The target is a bacterial EndoU domain-containing protein.

Target sequence: MGRQRTQGSKSSTRSGDELVDLASSPRRRHIFDGEVRSNGSYGGGHRPGTGFPNKSEFPADCSDDRIMHEISDIATDPSLAWRAGNRPGDIFVSGTRDGIDTEVLIRNNQVCTGYPTNVVRNAP

Starting binder sequence: NIIKKIKKFLDELQKAFKDLVKIYKEVKKKGDKKAKKELEELEGESFLIYLSALKILKRLEKEAKKQ

Structure prediction before any mutation:
């Protein structure tokens, strides 16, 4: 039997005072501003306007708090598929919110990073 | 209180998760593909429980600040 799923049973839009961020402050900074490792490699840095080589950027018209909410909502959505990563304890979850396809890396049960997957990455 | 109890639950879940990861490493080294897949499913259940409980905790903390 096809059980009726009512899309209208809850609003998909949220007010700013309902926004959730499940990442620690260091993980939030990694996601937006990135970090240079001791070996010179660069991780994170998905804030629009950063321009870092090979990085995807979140849309410029999304606030930081909204981006973190989308990451957090994806990480807690039991309907989304997840897959194990290469490192023990790594989990990737992918989802779509407001037309943005995002992949979230969870490491040791914590939000580790998140980045959009439906955008052209910056040039090398 | 409930906030303290959820924090303790999260702490205990993290301790158990570290043991799960150790077991996963042993199973992966041995090449037992069935057990590896089963343990990966447990890791998925663990993160979902953990982050969902963290979401509840943050809501309750926000509500407590409004009083």
């Amino acid at each position: 039997m096809g059980r009726q799923r009512t899309q209208g049973s809850k609003s998909s839009t949220r007010s700013g005072d309902e926004l959730v961020d499940l990442a620690s402050s260091p993980r939030r900074r990694h996601i937006f501003d990135g970090e240079v490792r001791s070996n010179g490699s660069y991780g994170g840095g998905h804030r629009p306007g950063t321009g870092f080589p090979n990085k995807s950027e979140f849309p410029a018209d999304c606030s930081d708090d909204r981006i973190m909410h989308e990451i957090s909502d994806i990480a807690t959505d039991p309907s989304l598929a997840w897959r194990a990563g290469n490192r023990p304890g790594d989990i990737f979850v992918s989802g779509t919110r407001d037309g943005i396809d995002t992949e979230v890396l969870i490491r040791n049960n914590q939000v580790c990073t998140g980045y959009p997957t439906n955008v052209v990455r910056n040039a090398p | 209180n409930i906030i303290k109890k959820i924090k303790k639950f999260l702490d205990e879940l993290q301790k158990a998760f570290k043991d799960l990861v150790k077991i996963y490493k042993e199973v992966k080294k041995k090449g037992d593909k069935k057990a590896k897949k089963e343990l990966e499913e447990l890791e998925g259940e663990s993160f979902l429980i953990y982050l969902s409980a963290l979401k509840i905790l943050k809501r309750l903390e926000k509500e407590a600040k409004k009083q």

The structures here are computed rather than measured, so every effect on binding is a prediction.

The first variant changes the binder's second helix with E40S+I49T+S52R. In the starting design, our initial template, E40 rests against the target's A84, I49 has no steady partner, and S52 grazes the target's T76. The modelled interface deteriorates sharply. No reliable bound arrangement emerges, leaving no new contacts to inspect and no way to assign blame.

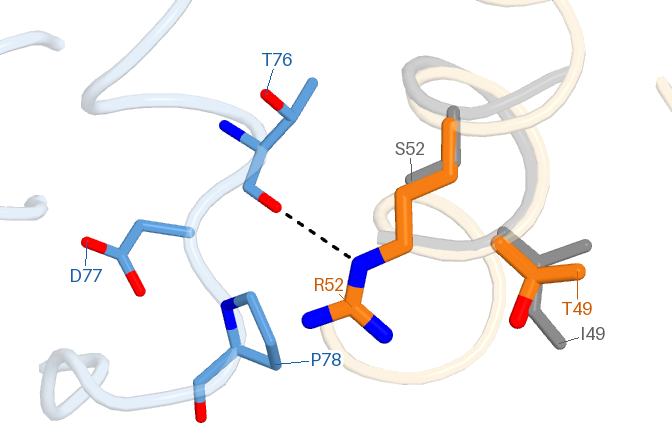
S52R and I49T near target T76, D77 and P78, with old side chains gray, new ones orange and target residues blue. Here and below, any dashes link polar atoms that lie close in one sampled model; the description keeps to bonds found in a majority of the models.

K25V+L51Q+K62V replaces a lysine lying against target P88, a leucine packed on target I106 and V111, and a lysine hydrogen-bonded to the backbone of target D17. Again the modelled interface deteriorates badly, with no dependable placement. Putting polar glutamine against two hydrophobic strand residues is a plausible cause, though either lost lysine could contribute.

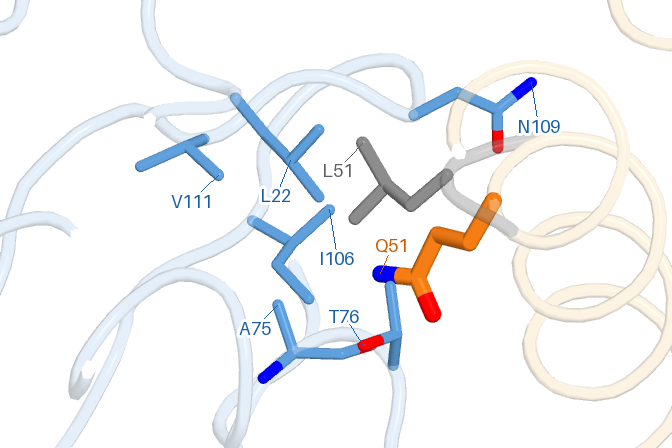
L51Q, laid onto the template's pose, among target L22, I106 and V111.

V21I+L54F enlarges two hydrophobic binder residues: V21 touches target P88, and L54 touches target L22. The result is a severe deterioration, and the model cannot position the binder with confidence. One or both sites may lack room for a larger side chain.

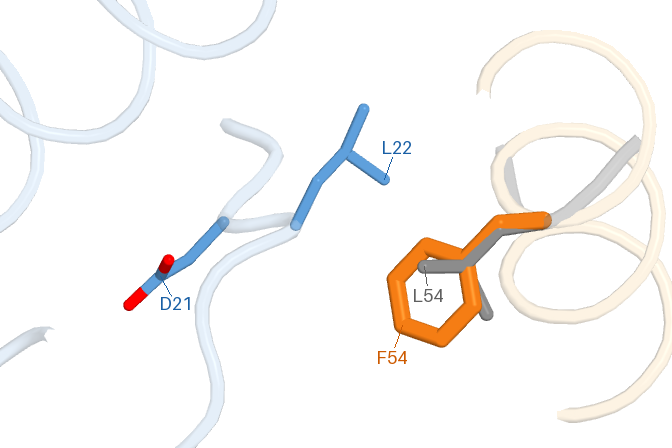
L54F, laid onto the template's pose, beside target D21 and L22.

In E43D+K62L, the outgoing glutamate only brushes target G89 and I91, while the lysine bonds to the target's D17 backbone. The modelled interface deteriorates. D43 hydrogen-bonds to the G89 backbone and packs on I91, but L62 merely skims target V20, and binder F17 loses its packing on target G89, N108 and N109. Those losses seem to outweigh the new bond.

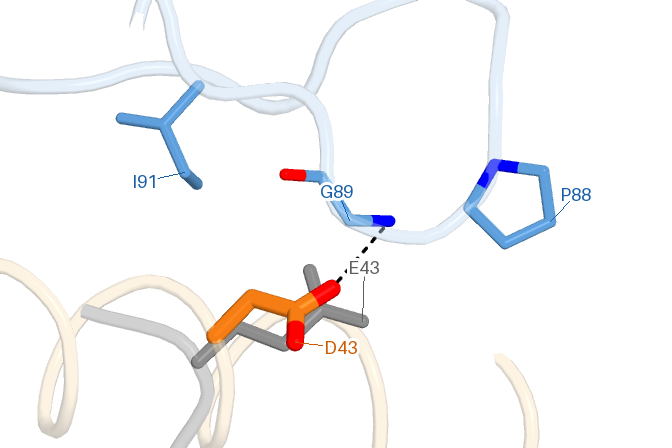
E43D beside target P88, G89 and I91.

Next comes L48Q+K55L. Binder L48 lies on target T76 and P78, and K55 on target L22 and T76. This pair brings a large deterioration in the modelled interface, without a trustworthy bound structure. Glutamine may cover the threonine and proline poorly, and leucine gives up a positive charge near an acidic stretch of the target.

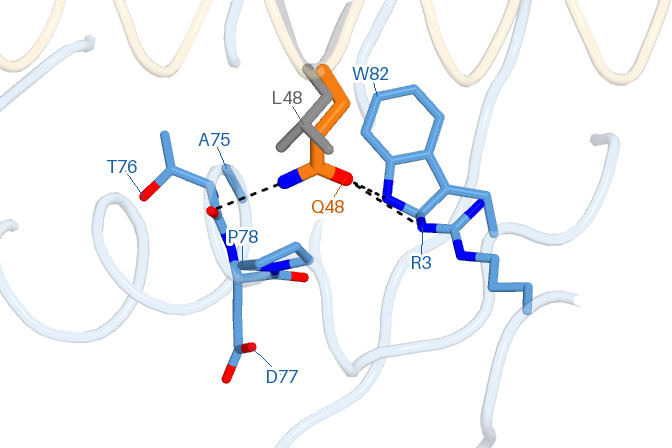
L48Q near target T76, P78 and W82.

E43L+K55R+K62I revisits three binder sites: the light touch on target G89 and I91, the packing on L22 and T76, and the bond to D17. Overall, the modelled interface deteriorates. R55 looks well placed, forming a salt bridge with target D73 and a hydrogen bond to T76. However, L43 and I62 find no steady partners, and binder Q14 and F17 lose contacts with target N108, which may cancel any benefit from the arginine.

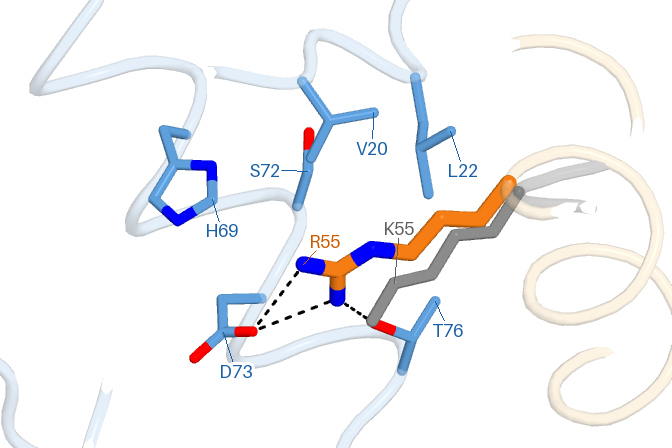
K55R among target V20, L22, D73 and T76.

Q14N+F47L shrinks two binder residues. Q14 hydrogen-bonds to target N109 and the N108 backbone, while F47 packs on target W82, I91, V93 and I106 and bonds to N109 through its own backbone. The modelled interface deteriorates here too. N14 keeps only N109, L47 no longer reaches W82 or V93, and binder S46 loses its bond to N109. The variant apparently sheds packing and hydrogen bonds with little in return.

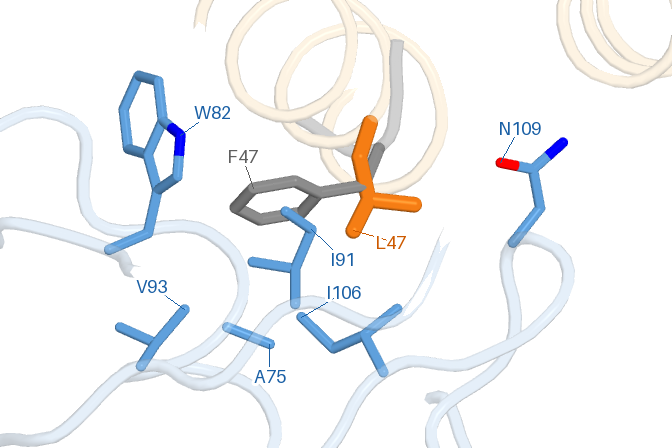
F47L among target W82, I91, V93, I106 and N109.

S46N+S52R exchanges two binder serines, the first hydrogen-bonded to target N109 and the second just touching T76. The modelled interface is essentially unchanged, and the template stays. N46 preserves the bond and R52 packs on T76. Arginine is evidently tolerated at 52, so it seems unlikely to explain the first variant's result alone.

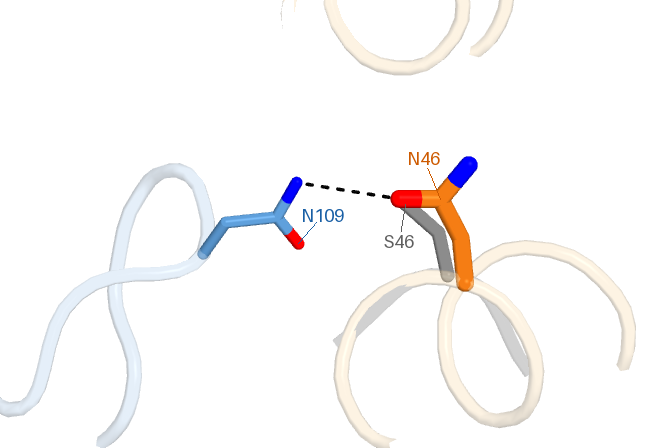
S46N beside target N109.

G44F+Y50N+K62N adds one ring and removes another. Binder G44 has faint contact with target W82 and I91, Y50 packs on target N109 and Q110 and hydrogen-bonds to the latter, and K62 bonds to D17. The modelled interface deteriorates. F44 does pack on W82, I91 and V93, but N50 contacts only N109, N62 has no steady partner, and binder Q14, K28 and S46 lose hydrogen bonds. The added ring may displace the binder, although the other substitutions cloud that reading.

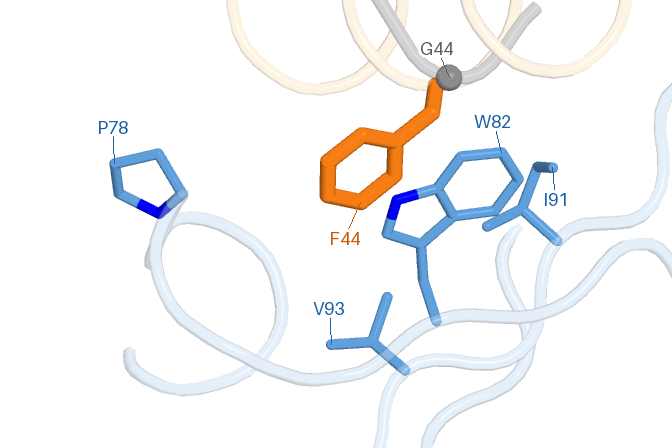
G44F near target W82, I91 and V93.

L48Y+I49T alters the leucine on target T76 and P78 and its neighbor, which has no stable target contact. The modelled interface improves, and both substitutions enter the template. Y48 packs on the same residues as leucine did, while T49 still has no partner. A broad aromatic ring may cover this patch better, but the contacts do not explain the gain or separate the two substitutions.

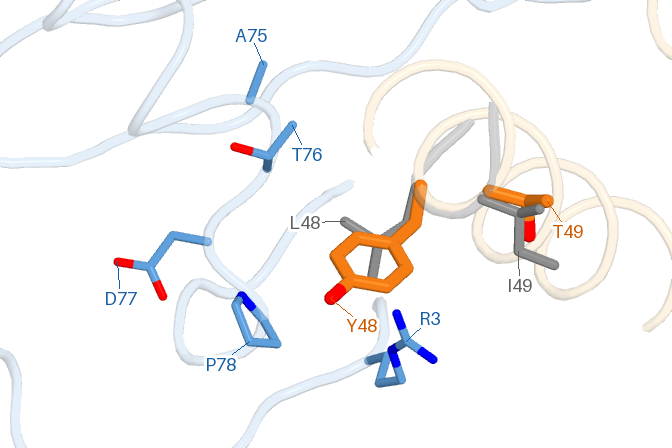
L48Y and I49T near target T76, D77 and P78.

On this new template, E41R+G44M replaces a glutamate packed on target W82 and the glycine that skirts W82 and I91. A steep deterioration of the modelled interface follows. M44 packs on W82, but R41 has no steady contact, binder Y50 loses packing on target Q110, and L51 loses V111. Bulk at 44 may lever the helix away from the target's strand.

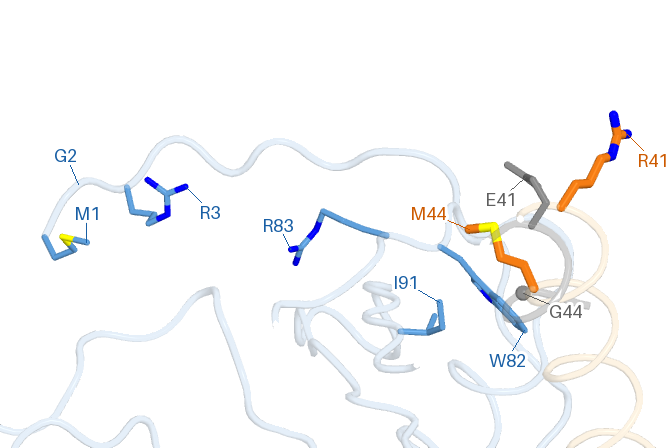
E41R and G44M near target R3, W82 and I91.

E40K+E41R+E43I removes three binder glutamates: E40 on target A84, E41 on W82, and E43 at the fringe of G89, D90 and I91. The modelled interface deteriorates drastically, and no convincing complex is predicted. Such a large shift toward positive charge may be unwelcome near target R3 and R83.

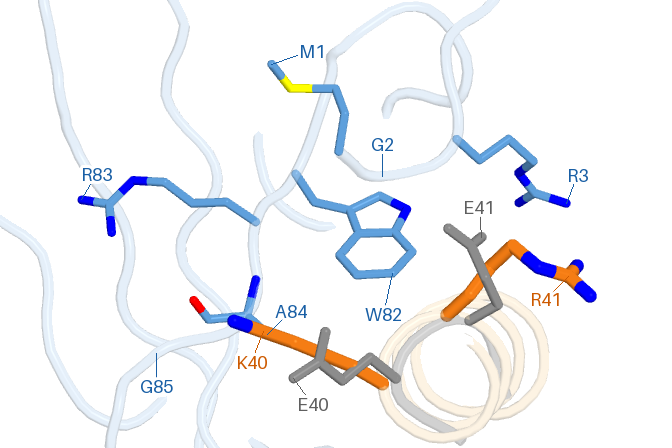
E40K and E41R, laid onto the template's pose, near target R3, W82, R83 and A84.

E40S+F47S+K55R changes the glutamate on target A84, the phenylalanine on W82, I91, V93 and I106, and a lysine that now only grazes target V20, L22, D73 and T76. The modelled interface improves, and all three substitutions are carried forward.

S40 packs on target P88 and hydrogen-bonds to the G89 backbone, including through its own backbone. S47 bonds to target N109 and its backbone. R55 forms the D73 salt bridge and T76 hydrogen bond, and binder Y48 gains a bond to the T76 backbone, although Q14 loses contacts. The serines may let the helix settle closer, trading hydrophobic packing for polar bonds that leucine at 47 could not supply. Since E40S and K55R each appeared in a poorer variant earlier, the credit belongs to the combination.

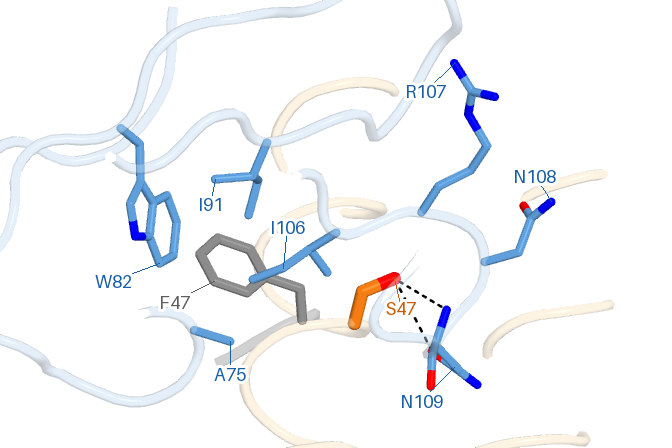
F47S among target W82, I91, I106 and N109.

With that template, L13M+E45V changes a leucine with no steady target contact and a glutamate that packs on target W82 and forms a salt bridge with R3. The modelled interface holds about level, and neither substitution is kept. M13 brushes target N109, and V45 retains the W82 packing without the salt bridge, suggesting that this charge pair is dispensable.

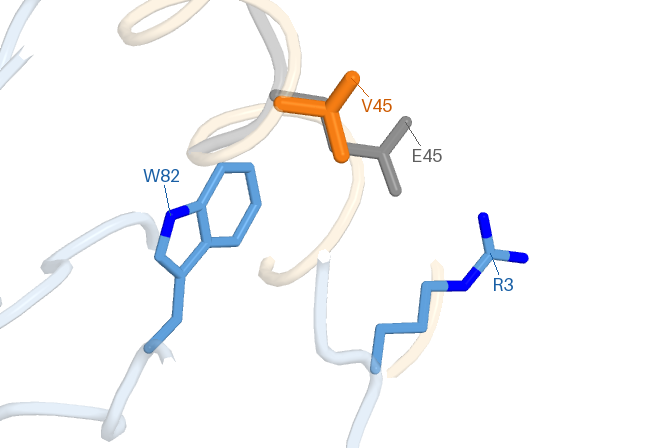
E45V beside target R3 and W82.

F17Y+G44M adds a hydroxyl to the ring lying on target N108 and N109, and a side chain to the glycine close to target G89 and I91. The modelled interface deteriorates heavily. Y17 keeps the same partners and M44 packs on target W82, A84 and I91, yet binder S40 loses its hold on P88 and G89. Methionine probably acts as a wedge between the helix and that loop.

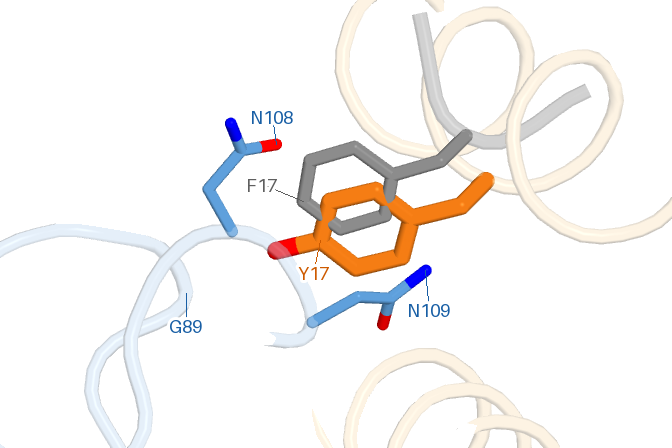
F17Y beside target G89, N108 and N109.

F17Y+E41R+G44M repeats that pair and also replaces E41, which now touches target M1. Against the template, the modelled interface deteriorates, though less than with the pair alone. Y17 hydrogen-bonds to target N108, M44 packs on W82, G89 and I91, and binder S40 loses only its backbone-to-backbone bond with G89. Crowding at 44 again fits. R41 has no steady contact, so why it softens the loss is unclear.

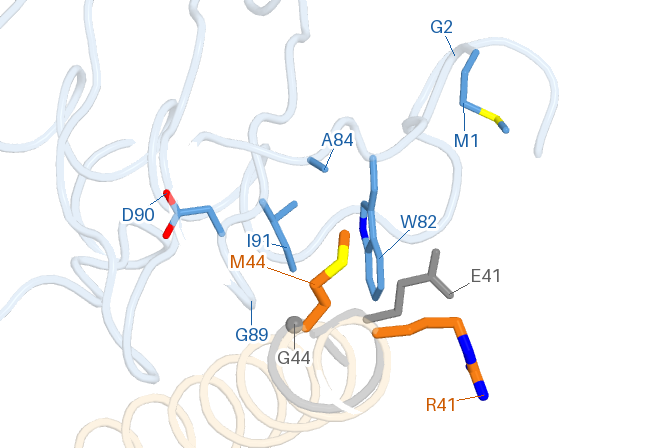
G44M and E41R near target M1, W82, G89 and I91.

In E43M+I56D, the binder's glutamate lightly touches target P88 and G89, and the isoleucine has no regular partner. The modelled interface deteriorates. M43 packs on G89 and D56 makes no steady contact, while binder S40 again lets go of P88 and G89. Methionine may compete for that loop, and aspartate, which is poorly suited to helices, could unsettle the binder itself.

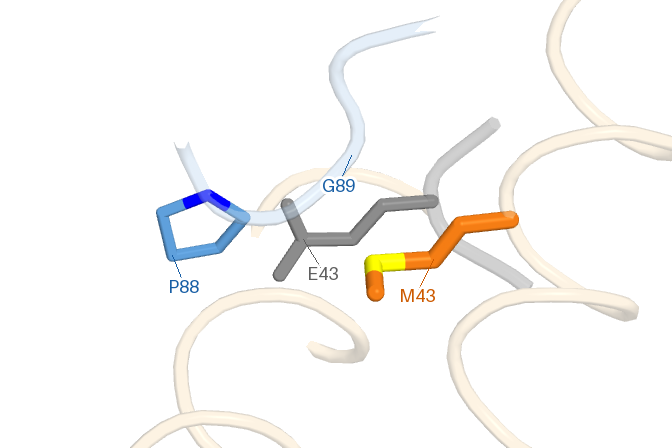
E43M beside target P88 and G89.

E41W+S47T+R55K replaces the glutamate on target M1, the serine bonded to N109, and the arginine that engages L22, D73 and T76. The deterioration in the modelled interface is large. W41 packs on target W82 and T47 on I91 and I106, but the N109 bonds from 47 disappear. K55 keeps T76 without the D73 salt bridge, and binder S40 detaches from its loop. The extra packing appears to be poor compensation for these polar contacts.

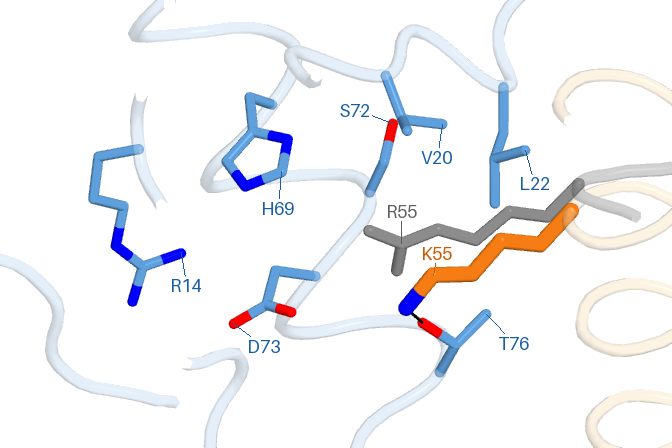
R55K among target L22, D73 and T76.

The best design overall is therefore the template carrying E40S+F47S+L48Y+I49T+K55R. Its modelled interface is much improved over the start and is predicted with confidence.

Final binder sequence: NIIKKIKKFLDELQKAFKDLVKIYKEVKKKGDKKAKKELSELEGESSYTYLSALRILKRLEKEAKKQ

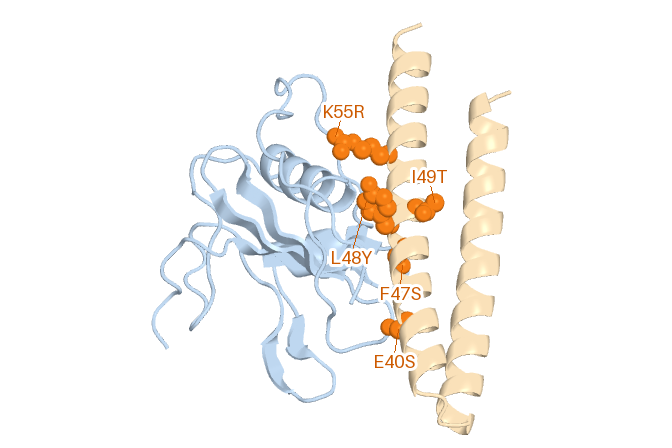
The whole final complex, with the target pale blue, the binder pale orange and side chains that differ from the start as orange spheres.

For this target, the predictions favor a binder whose second helix carries most of the interface, supported by F17 on target N108 and N109 and Y24 on target P88. They favor small polar side chains at binder 40 and 47, with serines bonding to target G89 and N109, and glycine between them at 44. Further along, they favor tyrosine at 48 over target T76 and W82, tyrosine at 50 against N109, and leucines at 51 and 54 against I106, V111 and L22. Positive charges suit the helix's far end, where binder R55 pairs with target D73, K62 and K66 pair with E18, and K58 lies along V20, D21 and L22.

The predictions argue against side chains at binder 44, replacing the glutamate at 43 or the lysine at 62, glutamine at 48 or 51, and a cluster of positive charge at 40 and 41. Each of these was tried alongside other substitutions, so they are tendencies rather than isolated effects. Above all, the models disfavor extra packing that comes at the cost of hydrogen bonds to the target's G89 and N109 loops.